The target is a DUF4258 domain-containing protein, and the sequence shown may be just one domain of it. The site combines helical surfaces with neighboring loop and strand residues, and the binder is a nanobody.

Target sequence: MDIEAIRKAIILNCYEISQHAEREWHNDYLMLADLENAVLTGEIIEMYPDDPRGASCLISGKTTDRSPVHIVIGFLPKGWIRFITVYVPDPNKWEPDWKTRIKR

Starting nanobody: QVQLQESGGGLVQAGGSLRLSCAASGSTLSKYNIGWYRQAPGKEREFVAGISIYGYTLYADSVKGRFTISRDNDTVYLQMNSLKPEDTAVYYCAAIDASARTMEEYKVYWGQGTQVTVSS

In silico complex, binder last:
């Protein structure tokens, strides 16, 4: 699944989230609109084809107020996706572009 | 619970333009993500363009640069320019409640379709 297919899923609302996952995003002061903006304007920076929970990827994007956010997207059948986790990237682990991991 | 009505279809010569509209009966579209789909005779229904409740847009490669989707609270539009005979199809509006969080909440409301015919 490529970034255009993921964005299509967002626009057509072909995705799942749990109330627990939504609560975790709320605790970070994120709204669903921030996650959608990040997917719709961001890019895939890592692929996880061998994730035992199913294939997934990491998207680096921005909230609606331009703050960095990382989203792990799981791939489901029939072009559906799942929001697996959302977090604000740690500046001690990521270069200022938010796309390149800092070497040890 | 939303009933959709497409309008603006018709016959047009190649290179011409049409503007399709999609409106909800007795309500607004403000809470719905909207997709335009089309189906030519003997073909599967295909995605054309979509617009979210926040205004983000996506286009099929075959229509990029020629078609523009836009919306207000009541109506979604598809401006179709530089039409080709290959664009001949029945065009359908699809509305999806943007608040759905699970596959069980997911429901697509389809319009009846409007015919677009592009002659050479």
């Amino acid at each position: 699944m490529d970034i255009e297919a993921i964005r299509k899923a967002i626009i057509l609302n072909c995705y799942e989230i749990s109330q627990h996952a939504e609560r975790e995003w709320h605790n970070d002061y994120l709204m669903l609109a921030d996650l959608e903006n990040a997917v719709l304007t961001g890019e895939i920076i890592e692929m996880y084809p061998d994730d035992p929970r199913g294939a997934s990827c990491l998207i680096s994007g921005k909230t609606t107020d331009r703050s960095p956010v990382h989203i792990v997207i799981g791939f489901l059948p029939k072009g559906w996706i799942r929001f697996i986790t959302v977090y604000v990237p740690d500046p001690n682990k990521w270069e200022p572009d938010w796309k390149t991991r800092i070497k040890r | 619970q939303v009933q959709l009505q497409e309008s603006g279809g018709g016959l047009v010569q190649a290179g011409g333009s049409l503007r399709l509209s999609c409106a909800a009966s007795g309500s607004t579209l403000s809470k719905y993500n909207i997709g335009w789909y089309r189906q030519a005779p003997g073909k599967e229904r295909e995605f054309v363009a979509g617009i979210s409740i926040y205004g983000y847009t996506l286009y099929a490669d075959s229509v990029k640069g020629r078609f523009t989707i836009s919306r207000d609270n009541d109506t979604v539009y598809l401006q179709m320019n530089s039409l080709k005979p290959e664009d001949t199809a029945v065009y359908y509006c699809a509305a999806i409640d943007a608040s759905a969080r699970t596959m069980e909440e997911y429901k697509v409301y389809w319009g009846q379709g409007t015919q677009v015919t592009v002659s050479s």

All structures, and all verdicts on whether a change strengthens, weakens or maintains binding, are computed rather than measured. Numbering runs sequentially along each chain, not by an antibody scheme, and every change is made in the nanobody.

## Variant 1

How do Asn33→Asp in CDR1 and Tyr56→Val in CDR2 affect binding?

Prediction: The variant is predicted to bind worse than the start. Asn33 originally hydrogen-bonds to the backbone of target Ile11, while Tyr56 hydrogen-bonds to target Asn37 and lies against Leu40. The variant cannot be placed reliably on the target, and neither change can be blamed alone.

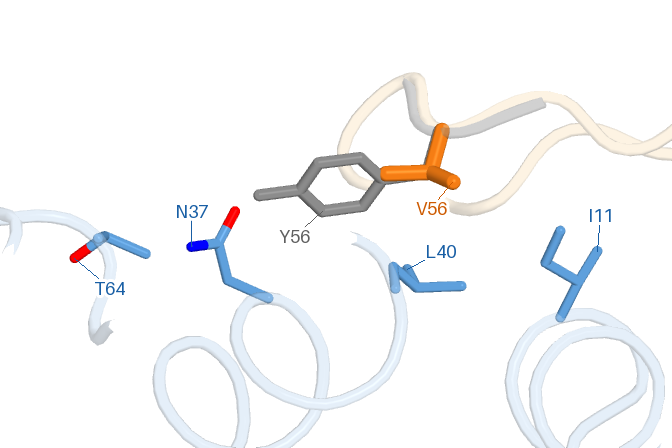
Tyr56→Val, overlaid on the earlier pose, with the old side chain gray, the new one orange, and target Ile11, Asn37, Leu40 and Thr64 blue. Here and below, any dashes link polar atoms that lie close in one sampled model; a bond that most other predictions lack is treated as absent in the text.

## Variant 2

What follows from Thr57→Tyr in CDR2 with Ala100→Gln in CDR3?

Prediction: This pair is predicted to bind better, and both changes carry forward. Tyr57 finds no lasting partner, and position 100 gives up its backbone hydrogen bond to target Asn13. Binder Tyr106 gains one to the backbone of target Leu12, so the benefit may be indirect.

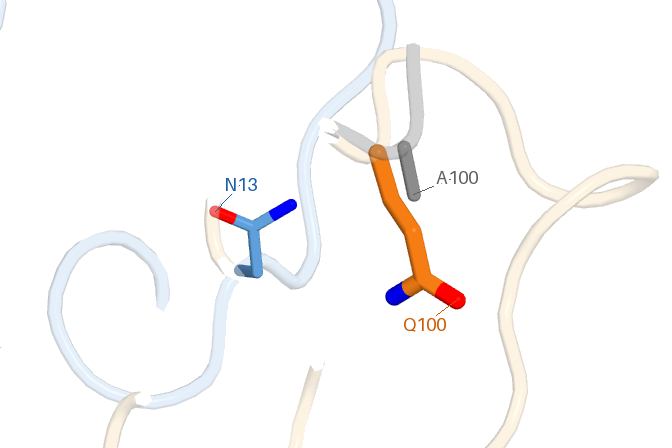
Ala100→Gln beside target Asn13.

## Variant 3

What do Ile96→Leu and Tyr106→Phe do in CDR3?

Prediction: The nanobody is expected to bind worse than the best design so far. Leu96 keeps contact with target Leu12 and adds Asn13. Phe106 retains the ring's packing but lacks the hydroxyl that bonds to target Leu12, a plausible cost that this pair does not isolate.

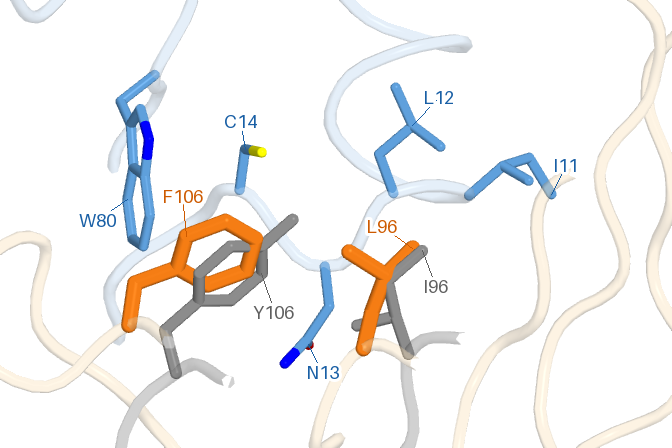
Ile96→Leu and Tyr106→Phe near target Leu12, Asn13, Cys14 and Trp80.

## Variant 4

How does Ser52→His in CDR2 fare?

Prediction: It is predicted to bind about equally well and is not kept. Serine only grazes target Ile11, whereas histidine rests against target Ile10, Ile11 and Leu40 and hydrogen-bonds to Glu36. Elsewhere, target Glu4 gains a salt bridge with binder Lys64 but also sits near the like-charged binder Asp61. Extra contacts need not bring a net gain.

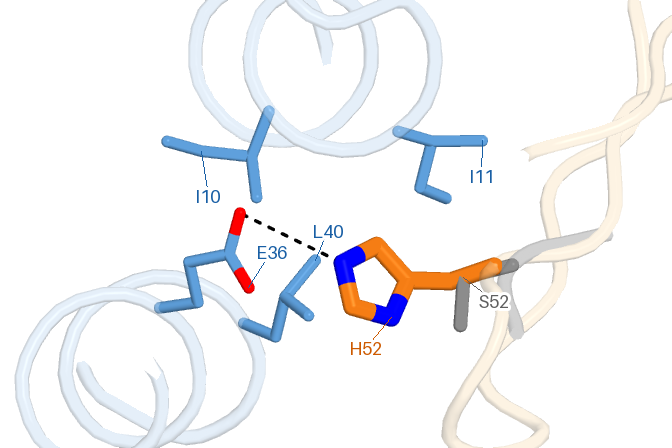
Ser52→His among target Ile10, Ile11, Glu36 and Leu40.

## Variant 5

What about Ser52→Phe?

Prediction: This variant is predicted to bind far worse. With a large nonpolar ring replacing the serine beside target Ile11, no dependable binding arrangement emerges. Since histidine is tolerated, bulk alone seems an incomplete explanation.

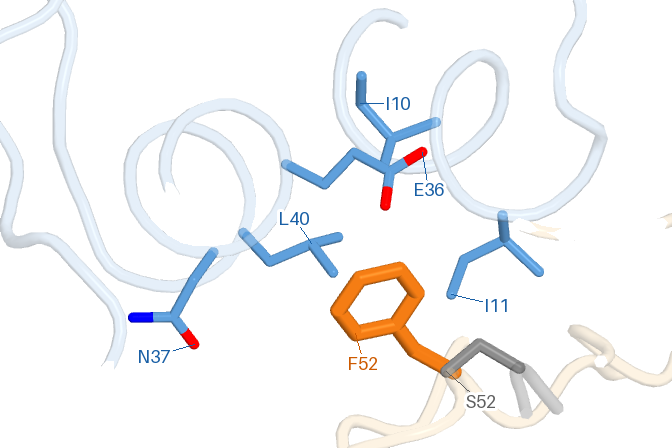
Ser52→Phe near target Ile10, Ile11, Glu36, Asn37 and Leu40.

## Variant 6

And Ser52→Leu?

Prediction: With leucine, the nanobody is predicted to bind far worse, and its placement is uncertain. Like phenylalanine, leucine has no side-chain polar group, which may matter so close to target Glu36.

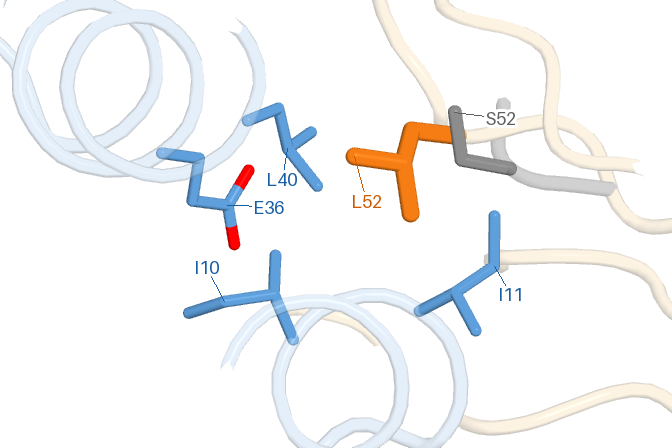
Ser52→Leu near target Ile10, Ile11, Glu36 and Leu40.

## Variant 7

What is the effect of Ser52→Thr?

Prediction: The variant is predicted to bind better and becomes the best design so far. Threonine packs against target Ile11, which serine only brushes. Its extra methyl group probably supplies nonpolar contact while the side chain stays small and keeps a hydroxyl.

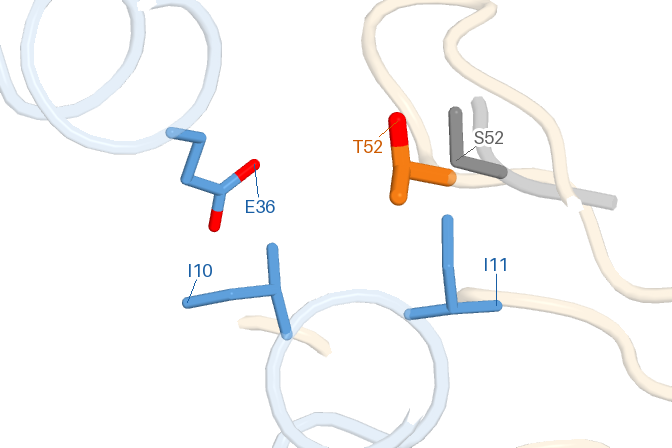
Ser52→Thr beside target Ile10, Ile11 and Glu36.

## Variant 8

How does Val108→Ala in CDR3 compare?

Prediction: It is expected to bind worse. Neither side chain touches the target consistently, and binder Met103 even gains a backbone hydrogen bond to target Glu16, so the contacts do not explain the result. Valine may help support the loop's shape.

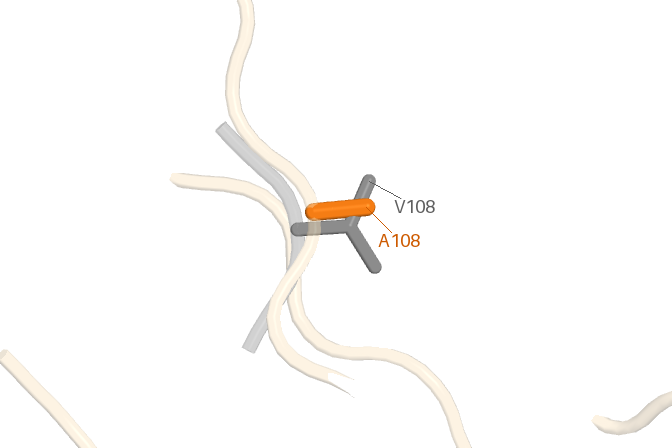
Val108→Ala, with no target residue near enough to draw.

## Variant 9

What happens when Tyr56→Phe accompanies Tyr106→Asn?

Prediction: The combination is predicted to bind far worse. Phe56 loses the hydrogen bond to target Asn37 but reaches Ala33, Glu36 and Thr64. Asn106 bonds to the backbone of target Leu12 and Asn13 but loses Cys14. Binder Phe47, Thr52 and Leu58 also lose packing against target Leu12, Ile11 and Lys8, respectively, suggesting a shifted interface. This variant alone cannot assign the cause.

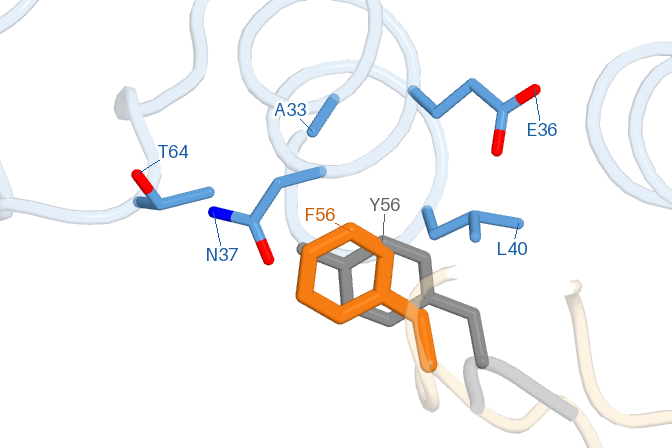
Tyr56→Phe near target Ala33, Glu36, Asn37, Leu40 and Thr64.

## Variant 10

What does Ala98→Glu do in CDR3?

Prediction: The resulting nanobody is predicted to bind far worse. Alanine's faint contact with target Asn13 becomes a backbone hydrogen bond, but the new carboxylate lies near target Glu36. Repulsion between the negative charges likely outweighs that bond.

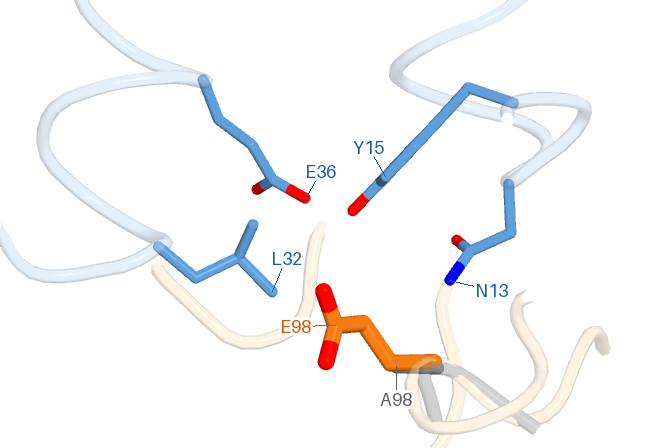
Ala98→Glu near target Asn13, Tyr15, Leu32 and Glu36.

## Variant 11

How does the interface respond to Leu58→Ile in CDR2?

Prediction: The isoleucine version is predicted to bind worse. Both isomers lie against target Arg7, Lys8 and Ile11, but binder Tyr54 loses contact with target Glu36. Branching closer to the backbone may nudge CDR2 out of position.

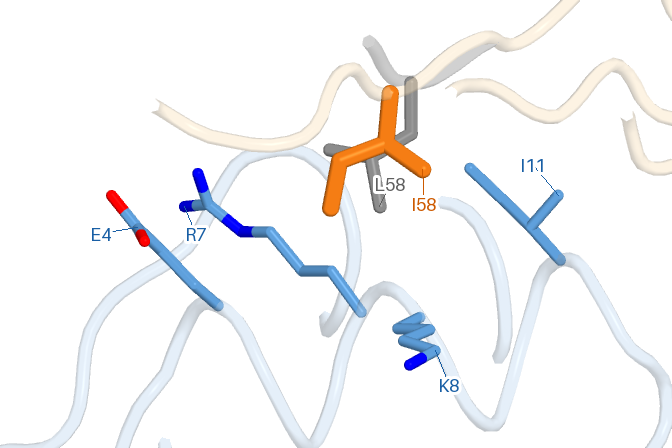
Leu58→Ile beside target Glu4, Arg7, Lys8 and Ile11.

## Variant 12

What comes of Asp97→Gly in CDR3?

Prediction: It is predicted to bind far worse. Asp97 hydrogen-bonds through its backbone to target Asn13, while the variant yields no trustworthy complex. Glycine could make the same bond, so added flexibility may be the problem.

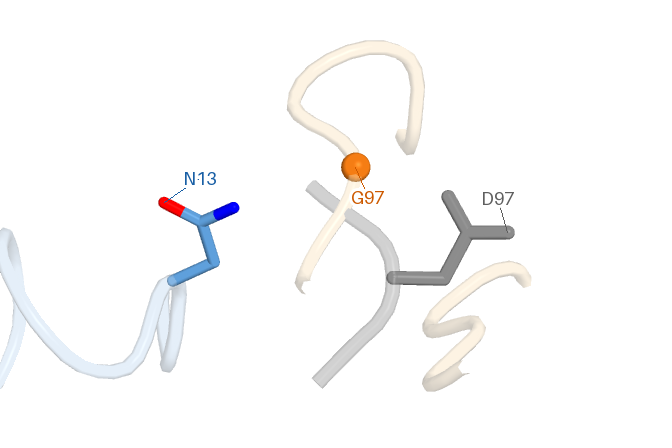
Asp97→Gly beside target Asn13.

## Variant 13

How do Met103→Val and Tyr106→Gln fare together in CDR3?

Prediction: The pair is expected to bind far worse. In the best design so far, Met103 covers target Leu76 and Trp80, and Tyr106 meets target Cys14 and Trp80. The variant's contacts cannot be read reliably. Shortening one side chain and removing the other's ring may undo the packing around that tryptophan.

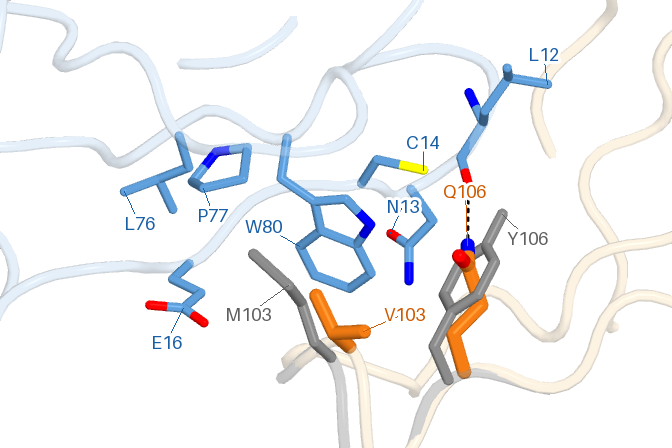
Met103→Val and Tyr106→Gln near target Leu12, Cys14, Leu76 and Trp80.

## Variant 14

What results from Asn33→Arg in CDR1 with Arg101→Trp in CDR3?

Prediction: This variant is predicted to bind far worse, with no convincing placement on the target. Beforehand, Asn33 bonds to the backbone of target Ile11, and Arg101 rests on target Ile17. Either bulkier replacement could disturb the fit.

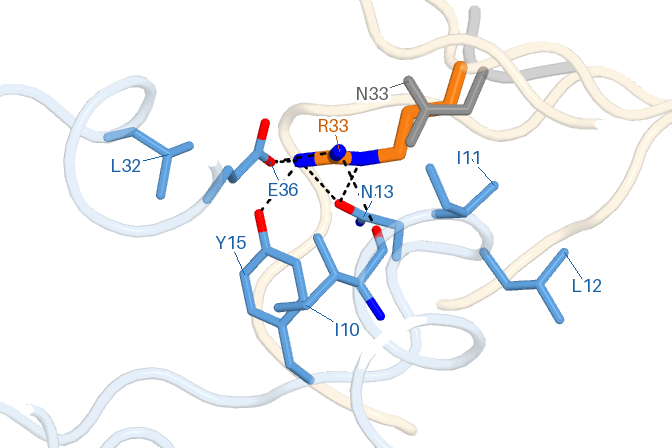
Asn33→Arg near target Ile10, Ile11, Leu12, Asn13 and Glu36.

## Variant 15

What does Tyr56→Phe do on its own?

Prediction: The nanobody is predicted to bind far better, and the change is kept. The ring gives up its hydrogen bond to target Asn37, still packs against Asn37 and Leu40, and adds Ala33 and Glu36. Without the hydroxyl, it seems to sit more snugly on this helix. Variant 9 differs only by Tyr106→Asn, which singles out that change as the damaging one there.

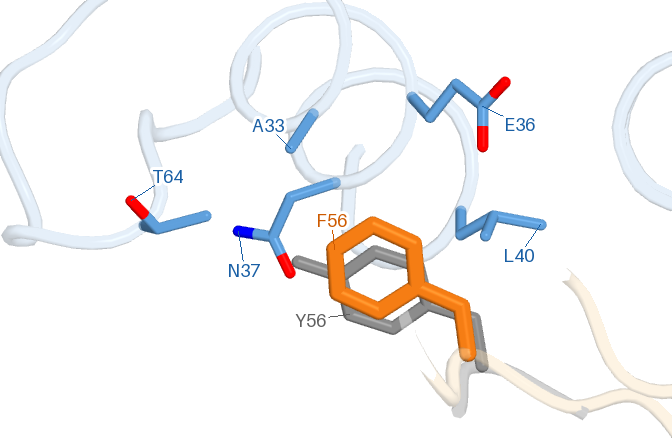
Tyr56→Phe beside target Ala33, Glu36, Asn37, Leu40 and Thr64.

## Variant 16

What is the effect of Met103→Arg with Val108→Ala?

Prediction: Compared with the best design so far, this one is predicted to bind worse. Arg103 keeps the contacts with target Leu76 and Trp80 and forms a salt bridge with Glu16, but approaches the positive target Arg82. Position 108 still has no lasting target contact. Because Val108→Ala is unfavorable alone in variant 8, arginine's own effect is unclear.

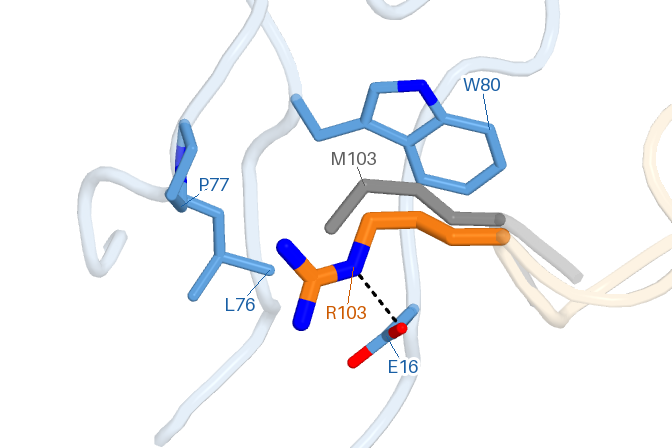
Met103→Arg near target Glu16, Leu76, Pro77 and Trp80.

## Variant 17

How does Leu58→Phe compare?

Prediction: It is predicted to bind worse. The ring keeps leucine's partners and adds target Glu4, which also forms a salt bridge with binder Lys64. However, binder Met103 loses target Leu76, so a gain at one edge of the interface may loosen another.

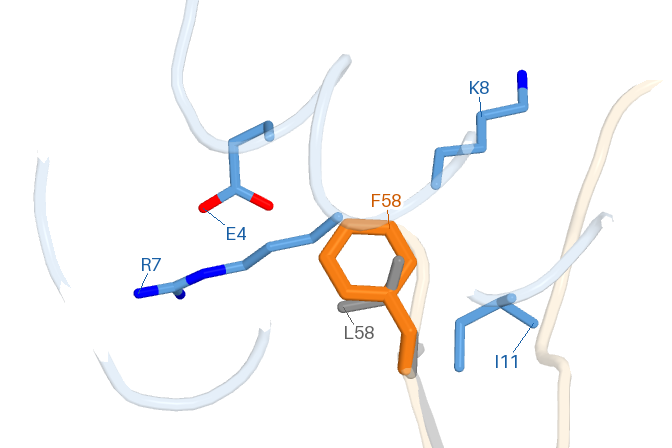
Leu58→Phe beside target Glu4, Arg7, Lys8 and Ile11.

## The final design

The overall best is variant 15, which carries Ser52→Thr, Tyr56→Phe, Thr57→Tyr and Ala100→Gln. It is predicted to bind far better than the start, and its interface is modelled with confidence.

Final nanobody: QVQLQESGGGLVQAGGSLRLSCAASGSTLSKYNIGWYRQAPGKEREFVAGITIYGFYLYADSVKGRFTISRDNDTVYLQMNSLKPEDTAVYYCAAIDASQRTMEEYKVYWGQGTQVTVSS

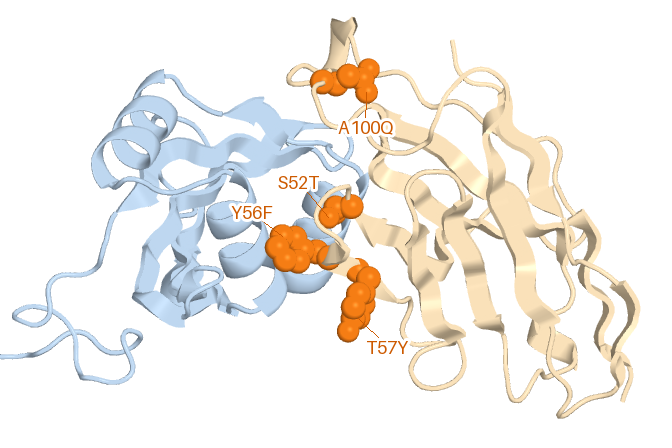
The final complex, with the target pale blue, the nanobody pale orange and side chains that differ from the start as orange spheres.

## What this target wants

Against the target's helices, the predictions favor closely fitted CDR2 side chains: a small, hydroxyl-bearing threonine at 52 for target Ile11, phenylalanine at 56 for target Ala33, Glu36, Asn37 and Leu40, and leucine at 58 for target Arg7, Lys8 and Ile11. Around target Trp80, they favor keeping binder Met103 and Tyr106, the latter supplying both a ring and a hydrogen bond to target Leu12. The favored model also bonds binder Asn33 to target Ile11, and the backbone of binder positions 97, 98 and 100 to target Asn13.

In the binder, the predictions argue against large nonpolar residues at 52, glycine at 97, negative charge at 98, asparagine at 106 and alanine at 108. They appear to reward fit and compatible charge more than added contacts.